Swapping residues in an antibody Fv against a SecDF P1 head subdomain

The surface this antibody covers is formed by a β-strand, parts of the neighboring strand and loops, and a helix near the target's C-terminus. It mixes acidic side chains with small hydrophobic patches and accessible backbone. The target is a SecDF P1 head subdomain domain-containing protein from Pelagibacterium, and the sequence shown may be just one domain of it.

Target: MRKIVFSLVLGLWASMGFATASAAETLVLDIEEAAMAVDGQTGRPVLDIRLEAGSAKTFGDLTVRHLSEVLDVVLDGKILTSPRVQSPILEGSLRITGDFSEAEVEAMAERIASGATFEVRTGTP

Starting Fv: VH: EVQLVESGGGLVQPGGSLRLSCAASGFTISFGAMHWVRQAPGKGLEWVASIKPAYGSTSYADSVKGRFTISADTSKNTAYLQMNSLRAEDTAVYYCARLFLRSGGKARMYWGQGTLVTVSS VL: DIQMTQSPSSLSASVGDRVTITCRASQSIGNLLAWYQQKPGKAPKLLIYSASNLESGVPSRFSGSRSGTDFTLTISSLQPEDFATYYCQQNGLLSSLILTFGQGTKVEIK

Predicted complex (target, then binder):
């Protein structure tokens, strides 16, 4: 039985109508483990990420501050997805979803393992 | 701390069976893949089998297909290698291993200490 | 599947020598290659991860490099404790559950 937090996209849509503007932030995240997976509900390739403890804490705090706001998920300077923060993400587990092929997800995992910068950005339309 | 501890090795006759265990701690095996690698006396490292427990996906080296079965029990955080129809050439130290794909270029494989399987008449 | 061709299979060297061991991947694997040292009766010990990164506690005389699909482990000045067998290993890429090892290079005392 796997404790995978729903994708950032799915977890971030719950709080429509209560967004408040916040200062823009960029947060570089340290990843303890990344893996390609197949979402059991959609059958699509996804990238599962478990953050290192320090990043789990700072990311959790960021999601509290930016409830109902758009969060850009960025790998190596390229936006992978831009979900809305629907609820705080406190356990440091993320599922990156989108219209990705297996090859694309594998390339993301390879870039992470090869030293690519993984970050989140707030405050951008 | 990541730890992998193999057990279940021993002496067995040709045609016999053994089940190896790899108890993991410091991480959850359901998140990625677990591997078995063996090394016969005086020989190099040979990959044997792998499993992704979340999917039940498995893969086997040709030398063991049909005779060995890799499995996992995520509730016990343990991987297994069921070895049937054992042959003398299966004599080896069997290691379990785990690859972590970490950021910052820190991806690496962790290994257990190994368990010896001897197949002899 | 990815094939790893490691050379040489053995070499003889003296303390103080510069030793070079190579691995070639049959297709691109990026930097996802590790180097291990193994002494008789012991599990493999990680030396180099991600092609060129030195594992904590490994002496700085060990280094790794990559040129395309060619990977090199170098020992700049061989020490008595470095007589061992060395393996390259591609890091279990990505869409496959298959690990691939080089056949090993035994470094012996001349």
């Amino acid at each position: 039985m796997r404790k995978i937090v729903f994708s950032l996209v799915l977890g971030l849509w719950a709080s429509m109508g209560f967004a408040t503007a916040s200062a823009a932030e960029t947060l570089v995240l340290d990843i303890e483990e990344a893996a390609m997976a197949v979402d059991g509900q959609t059958g699509r390739p996804v990238l599962d990420i478990r953050l290192e403890a320090g990043s789990a804490k700072t990311f959790g705090d960021l999601t509290v501050r930016h409830l109902s706001e758009v969060l850009d998920v960025v790998l190596d300077g390229k936006i992978l997805t831009s979900p809305r923060v629907q609820s705080p993400i406190l356990e440091g587990s993320l599922r990156i979803t989108g219209d990705f092929s297996e090859a694309e997800v594998e390339a993301m995992a390879e870039r992470i393992a090869s030293g690519a910068t993984f970050e989140v950005r707030t405050g951008t339309p | 701390e990541v730890q992998l501890v193999e057990s279940g090795g021993g002496l067995v006759q040709p045609g016999g069976s053994l089940r190896l265990s790899c108890a993991a701690s410091g991480f959850t095996i359901s998140f990625g893949a677990m591997h078995w690698v063996r090394q016969a006396p005086g020989k190099g490292l040979e990959w044997v089998a792998s499993i992704k427990p979340a999917y039940g996906s498995t893969s086997y080296a040709d030398s063991v297909k049909g005779r060995f079965t890799i499995s996992a029990d995520t509730s016990k955080n343990t991987a297994y290698l069921q070895m049937n129809s054992l042959r003398a050439e299966d004599t080896a130290v069997y290691y379990c291993a785990r690859l972590f794909l970490r950021s910052g270029g820190k991806a690496r494989m962790y290994w257990g200490q190994g368990t010896l399987v001897t197949v002899s008449s | 599947d990815i094939q790893m061709t490691q050379s040489p299979s053995s070499l003889s060297a003296s303390v103080g020598d510069r030793v070079t061991i190579t691995c070639r991947a049959s297709q691109s694997i990026g930097n996802l290659l590790a180097w291990y040292q193994q002494k008789p009766g012991k599990a493999p010990k990680l030396l180099i991860y991600s092609a060129s990164n030195l594992e904590s506690g490994v002496p700085s005389r060990f280094s790794g490099s990559r040129s395309g699909t060619d990977f090199t482990l170098t020992i700049s000045s061989l020490q008595p404790e470095d007589f061992a067998t060395y393996y390259c290993q591609q890091n279990g890429l990505l869409s496959s559950l298959i690990l691939t090892f080089g056949q090993g290079t035994k470094v012996e005392i001349k």

Binder residues are marked VH or VL and numbered sequentially along each chain, not by an antibody numbering scheme. Each trial is made from, and compared with, the parent sequence, meaning the best design up to that point. All structures and binding outcomes here are computational predictions, and none has been measured.

Trial 1. The swaps VH S103Q, VL N31S and VL S95M together are predicted to impair binding severely. In the parent, VH S103 of CDR-H3 rests against target I31 and hydrogen-bonds with it, backbone to backbone. The backbone of VL S95 hydrogen-bonds to target E106, while VL N31 only grazes target S114. The variant cannot be placed reliably on the target, so its contacts are unknown. A longer glutamine may not fit where serine lies so close to the target backbone, but no swap is isolated. The parent sequence stays.

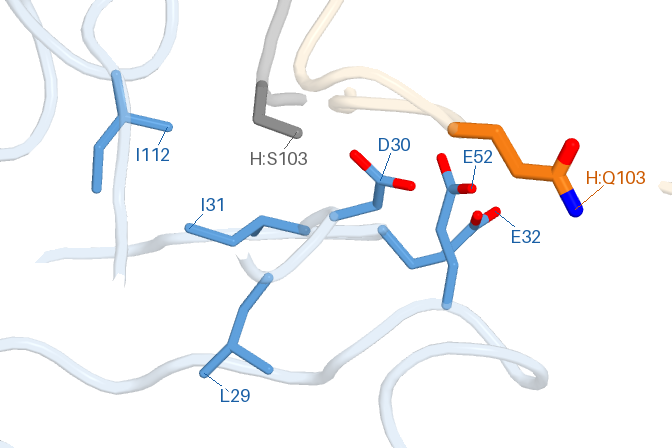
VH S103Q near target D30, I31 and E32, with the variant laid onto the parent's pose; the old side chain is gray, the new one orange and the target residues blue. Each close-up shows one of several predicted models, with close polar atoms joined by dashes; the text counts only contacts that most of the models share.

Trial 2. With VH G32S, VH F100N and VL L94Y, the Fv is predicted to bind more weakly, and the swaps are dropped. In the parent, VH F100 lies against target E33, VH G32 brushes the same residue, and VL L94 leans on target E106 in the helix. Glutamate has a nonpolar stem that a ring can cover, and asparagine offers much less surface for this. That is one possible cause, although the variant's position is too uncertain to confirm it.

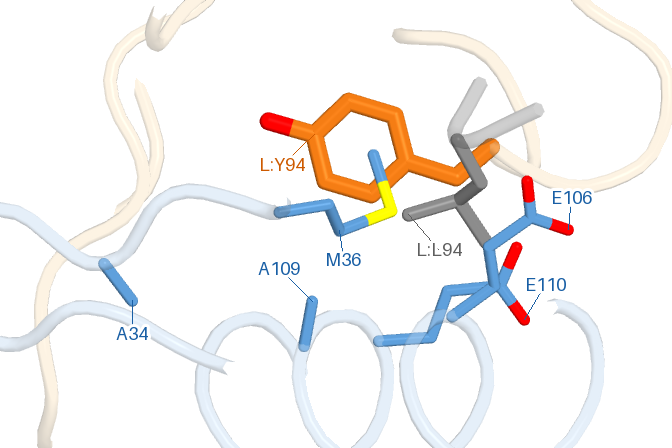
VL L94Y with target M36, E106, A109 and E110.

Trial 3. Combining VH F27L, VH Y55R and VH G104A is predicted to destabilize the complex greatly. VH Y55, in CDR-H2, covers target A37 and V38 in the parent. VH F27 is only just within reach of target R50, as is VH G104 of target I112 and G115. A flexible, charged arginine is plausibly a poor replacement for a ring on a hydrophobic patch, and losing glycine may also strain CDR-H3. No dependable pose emerges to separate these ideas, and the parent is kept.

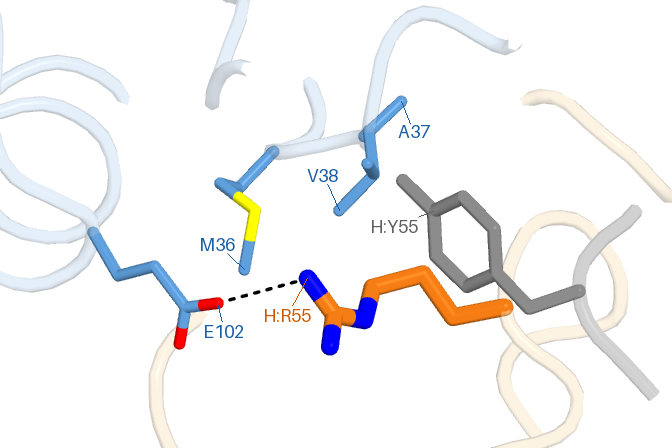
VH Y55R with target M36, A37 and V38.

Trial 4. VH F31N, VH Y55Q and VH F100H give a variant predicted to bind far more weakly. In the parent, VH F31 of CDR-H1 spans neighboring strands, touching target E33, A35, D48 and I49. It is replaced here along with the ring on target A37 and V38 and the ring on target E33. All the replacements are more polar, so a loss of nonpolar packing is a reasonable inference, though the model finds no convincing arrangement for the complex. None is carried forward.

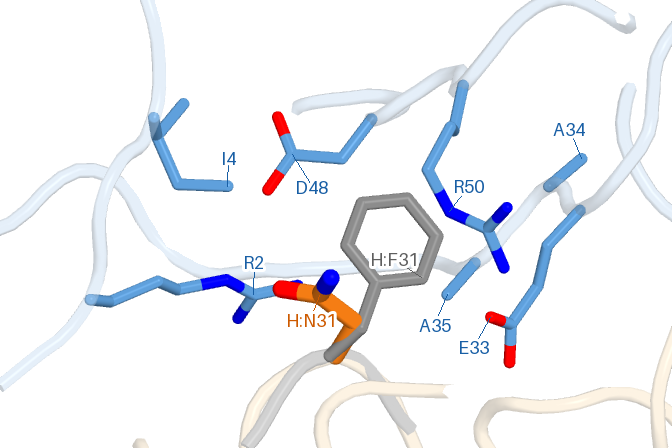
VH F31N near target E33, A35, D48 and R50, with the variant laid onto the parent's pose.

Trial 5. A large loss of stability is predicted for the complex with VH F31I, VH R98H and VH S103V. In the parent, VH R98 forms a salt bridge with target E33, which the shorter and mostly neutral histidine would struggle to reproduce. Isoleucine keeps VH position 31 hydrophobic but gives up the flat ring, and valine adds a branch beside the backbone pairing with target I31. Any of these could matter, since the variant has no trustworthy pose. The parent sequence is unchanged.

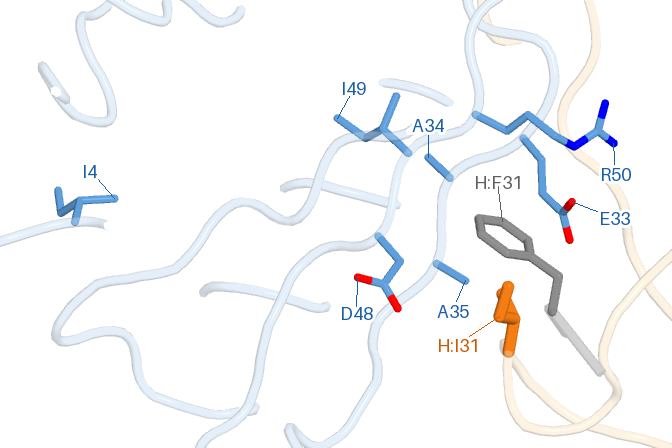
VH F31I with target E33, A35, D48, I49 and R50.

Trial 6. The set VH Y55M, VH R98N and VH L101W is predicted to impair binding heavily and is discarded. VH L101 bridges strand and helix in the parent: its backbone hydrogen-bonds with that of target A34, and it also nestles against target A113. Tryptophan may be too large for this space. However, the variant also lacks the charge facing target E33 and the ring on target A37 and V38, and its placement is unresolved.

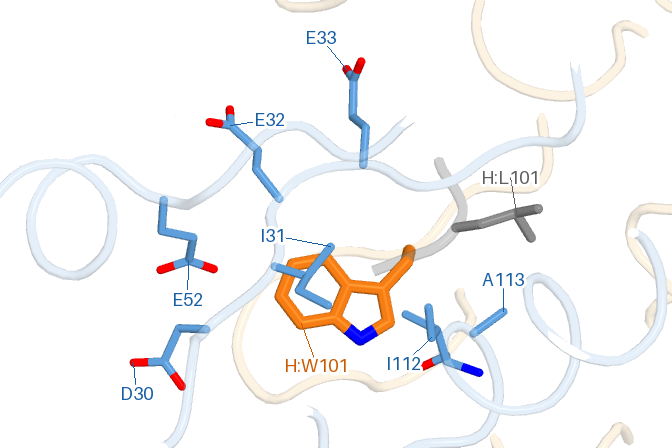
VH L101W with target I31, E32, E33, I112 and A113.

Trial 7. VH G105Y alone is predicted to leave binding about the same. The glycine only skims the end of the helix, from target I112 to G115. Tyrosine settles against target S114 and G115 and hydrogen-bonds to the backbone of S114. Meanwhile, VH A107 loses contact with target A113, and VL L32 with target E110. There is evidently room for a ring here, but the gains seem to be offset by losses nearby. The parent keeps its glycine.

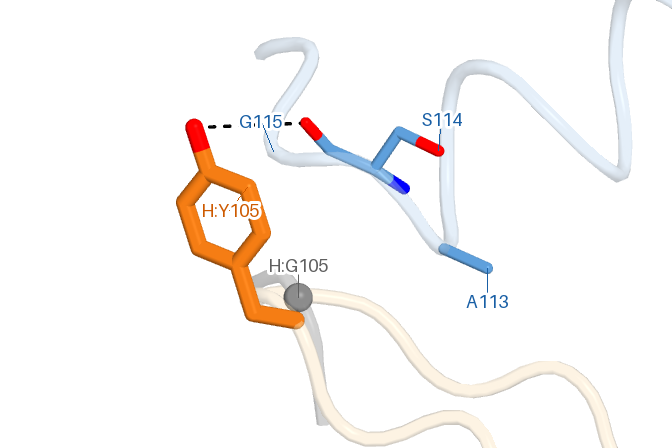
VH G105Y with target A113, S114 and G115.

Trial 8. The single swap VH R98T is predicted to destabilize the complex sharply. Threonine is short and uncharged, so it cannot replace the arginine's salt bridge to target E33, and the Fv no longer takes up a well-defined position. Because nothing else changes, the loss belongs to this swap. It suggests that the charge pair anchors the interface, and that removing it could also account for trials 5 and 6. Threonine is not adopted.

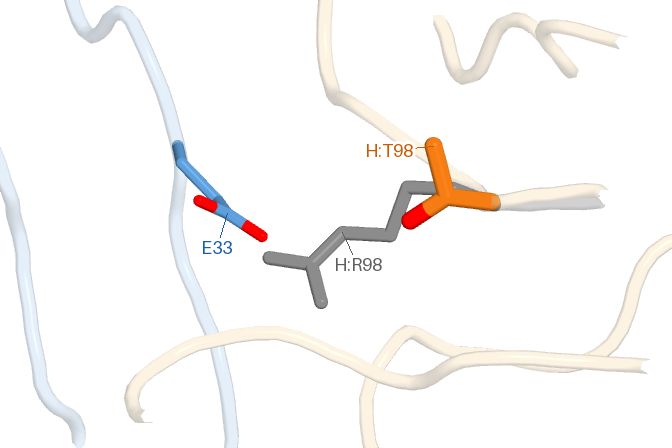
VH R98T and target E33, with the variant laid onto the parent's pose.

Trial 9. For VL S95R, predicted binding is essentially unchanged. The serine's backbone hydrogen bond to target E106 disappears, while arginine lies along E106 and forms a salt bridge with target E110. A positive side chain suits this acidic face of the helix, yet the exchange appears to be an even one, perhaps because exposed charges are already well satisfied by water. The parent retains serine.

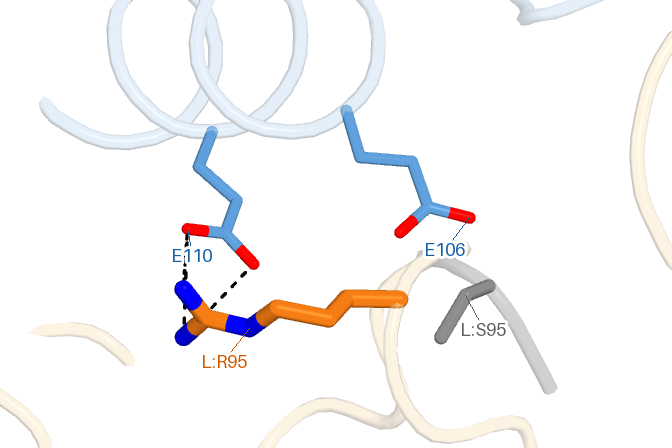
VL S95R with target E106 and E110.

Trial 10. VL L94F is predicted to impair binding. Leucine sits against target E106 on the helix, whereas phenylalanine contacts target M36 on the strand. VH L101 also loses its packing on target A113, and VL L32 its packing on target E110. The ring seems to gain a hydrophobic partner at the cost of the Fv's fit against the helix. This agrees with the decline in trial 2, which included tyrosine at this position. Leucine stays in the parent.

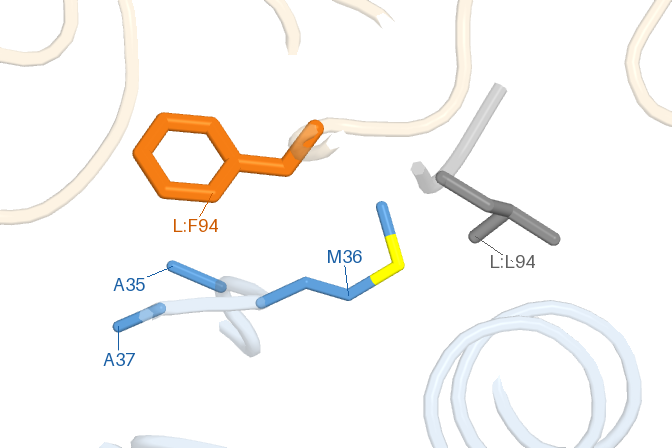
VL L94F with target A35, M36 and A37, with the parent laid onto the variant's pose.

Trial 11. Together, VH R98M, VH L101Y and VL S95R are predicted to make the Fv bind much more weakly, so they are set aside. No reliable model of the complex results. VL S95R was neutral alone, which points toward the VH swaps. Methionine is long but has no charge to pair with target E33, and tyrosine may crowd the site that leucine fills by target A34 and A113. Their separate effects cannot be told apart.

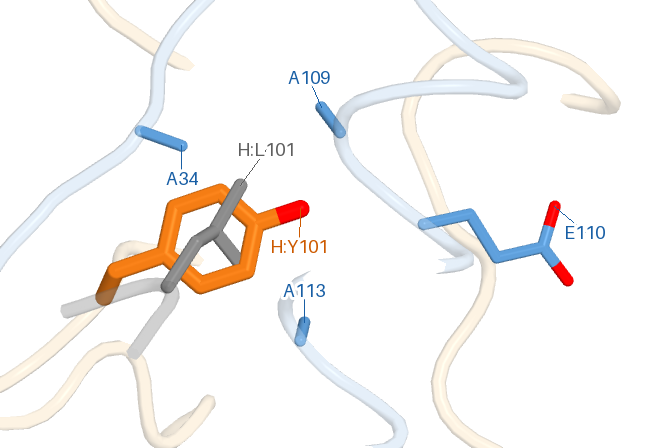
VH L101Y with target A34, A109, E110 and A113.

Trial 12. On its own, VH R98K is predicted to stabilize the complex. Lysine preserves the salt bridge with target E33, whereas every variant with histidine, asparagine, threonine or methionine here fared badly. Positive charge therefore seems to be the requirement. The contacts do not explain why lysine surpasses arginine, as the only other change is that VH R102 loses a hydrogen bond to the backbone of target E32. VH R98K enters the parent sequence.

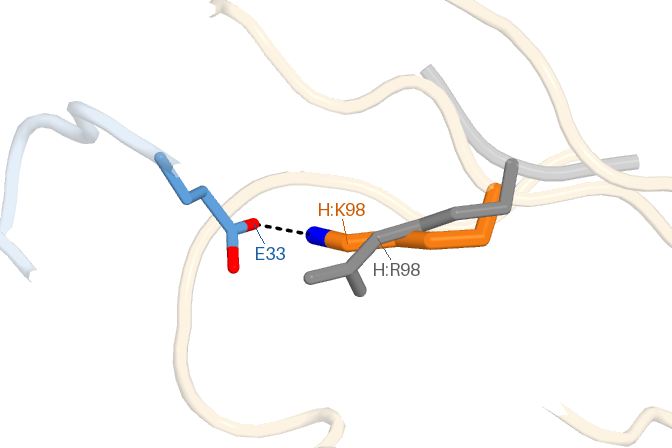
VH R98K with target E33.

Trial 13. The pair VH A54G and VL L93Q is predicted to improve binding. The old residues make only glancing contact, VH A54 with target A37 and VL L93 with target E110, and neither replacement touches the target consistently. Elsewhere, VH F31 shifts its packing from target A34 to R50. The benefit may be indirect, with glycine relaxing CDR-H2 or glutamine suiting an exposed site, but neither swap is tested alone. Both join the parent sequence.

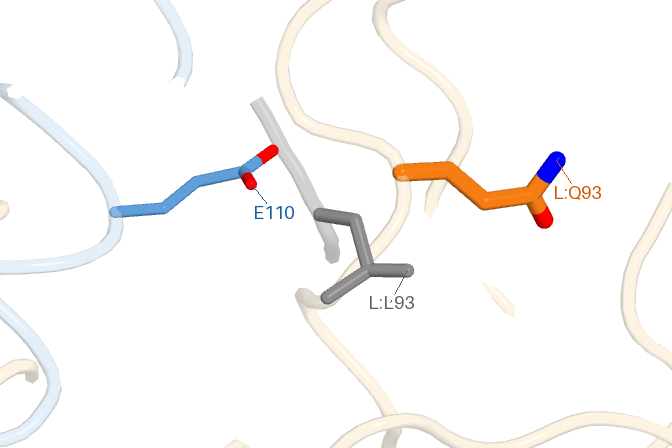
VL L93Q with target E110.

Trial 14. VH G32Q, VH L99N and VH R102S are predicted to weaken binding drastically. In the parent, VH R102 lies along target E32 and forms a salt bridge with it, an interaction serine cannot supply. VH G32 is close to target E33 and A35, where glutamine may lack room, and VH L99 makes only slight contact with target E33. With the variant's pose in doubt, the lost charge pair is a likely contributor but not a proven one. The parent stands.

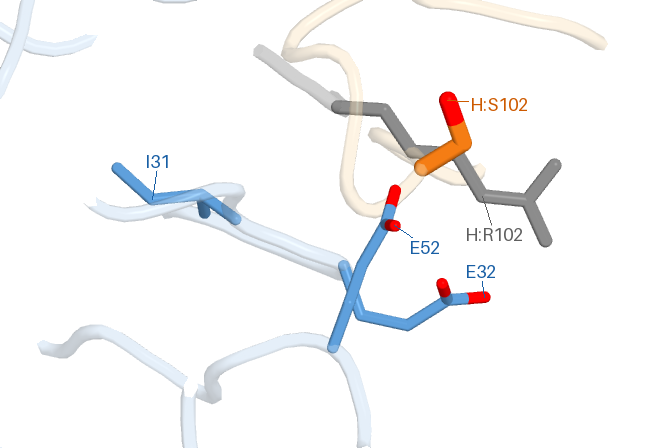
VH R102S near target I31, E32 and E52, with the variant laid onto the parent's pose.

Trial 15. With VH L99I, VH G105Y and VL L94K, the Fv is predicted to bind more tightly. Tyrosine turns the glycine's faint contact into packing against target S114 and G115, and VH Y55 gains a hydrogen bond to the backbone of target M36. VH I99 remains marginal at target E33. VL K94, like the leucine in this parent, hardly reaches target E106 and E110, though its charge may complement them from a distance. VH G105Y was neutral alone in an earlier parent, so no single swap can take the credit. All three are kept.

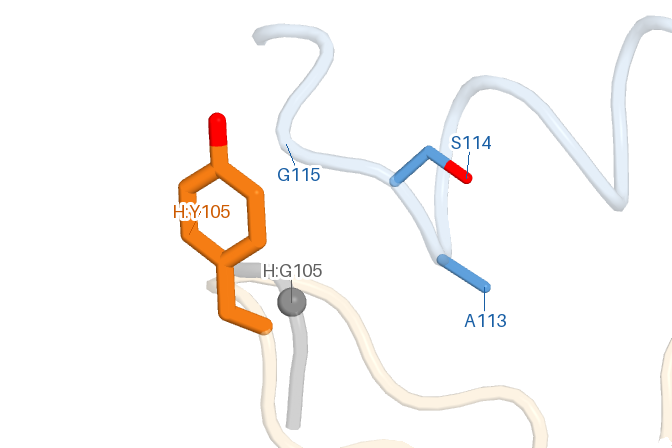
VH G105Y with target A113, S114 and G115.

The best design is that of trial 15. It carries VH A54G, R98K, L99I and G105Y with VL L93Q and L94K, and it is predicted to bind far more tightly than the starting Fv, with a confidently modelled interface.

Final Fv: VH: EVQLVESGGGLVQPGGSLRLSCAASGFTISFGAMHWVRQAPGKGLEWVASIKPGYGSTSYADSVKGRFTISADTSKNTAYLQMNSLRAEDTAVYYCAKIFLRSGYKARMYWGQGTLVTVSS VL: DIQMTQSPSSLSASVGDRVTITCRASQSIGNLLAWYQQKPGKAPKLLIYSASNLESGVPSRFSGSRSGTDFTLTISSLQPEDFATYYCQQNGQKSSLILTFGQGTKVEIK

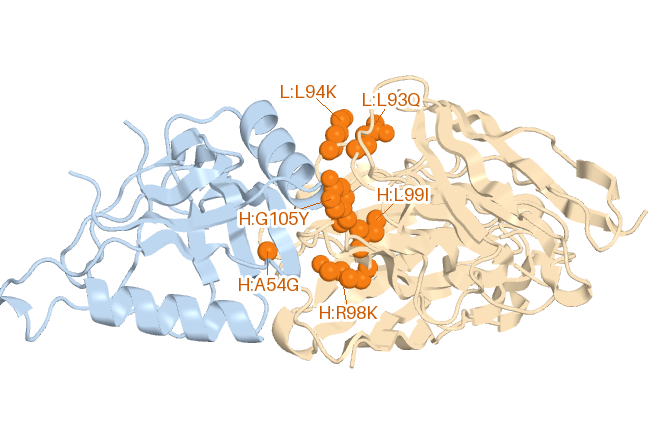
The whole final complex, with the target pale blue, the binder pale orange and the side chains that differ from the start as orange spheres.

Against this target, the predictions favor positive side chains facing the acidic residues of the strand. The clearest case is VH position 98 opposite target E33, where lysine does better than arginine. VH R102 pairs similarly with target E32. Around these charges, the favored design keeps aromatic rings: VH F31 across the strands, VH Y55 on target A37 and V38, and VH F100 on target E33. Leucine at VH 101 and serine at VH 103 pair their backbones with target A34 and I31, and VH K52 and Y55 hydrogen-bond to the backbone of target M36. On the helix, VL L32 meets target E110 and A113, and there is space for tyrosine at VH 105 by target S114 and G115.

The predictions argue most directly against losing the positive charge at VH 98 and against an aromatic ring at VL 94. They also discourage replacing the rings at VH 31, 55 and 100, enlarging VH 32, 101 or 103, and removing the charge at VH 102, although those swaps appear only in combinations. At the rim of the interface, an added contact is not enough to improve predicted binding if others are lost in exchange.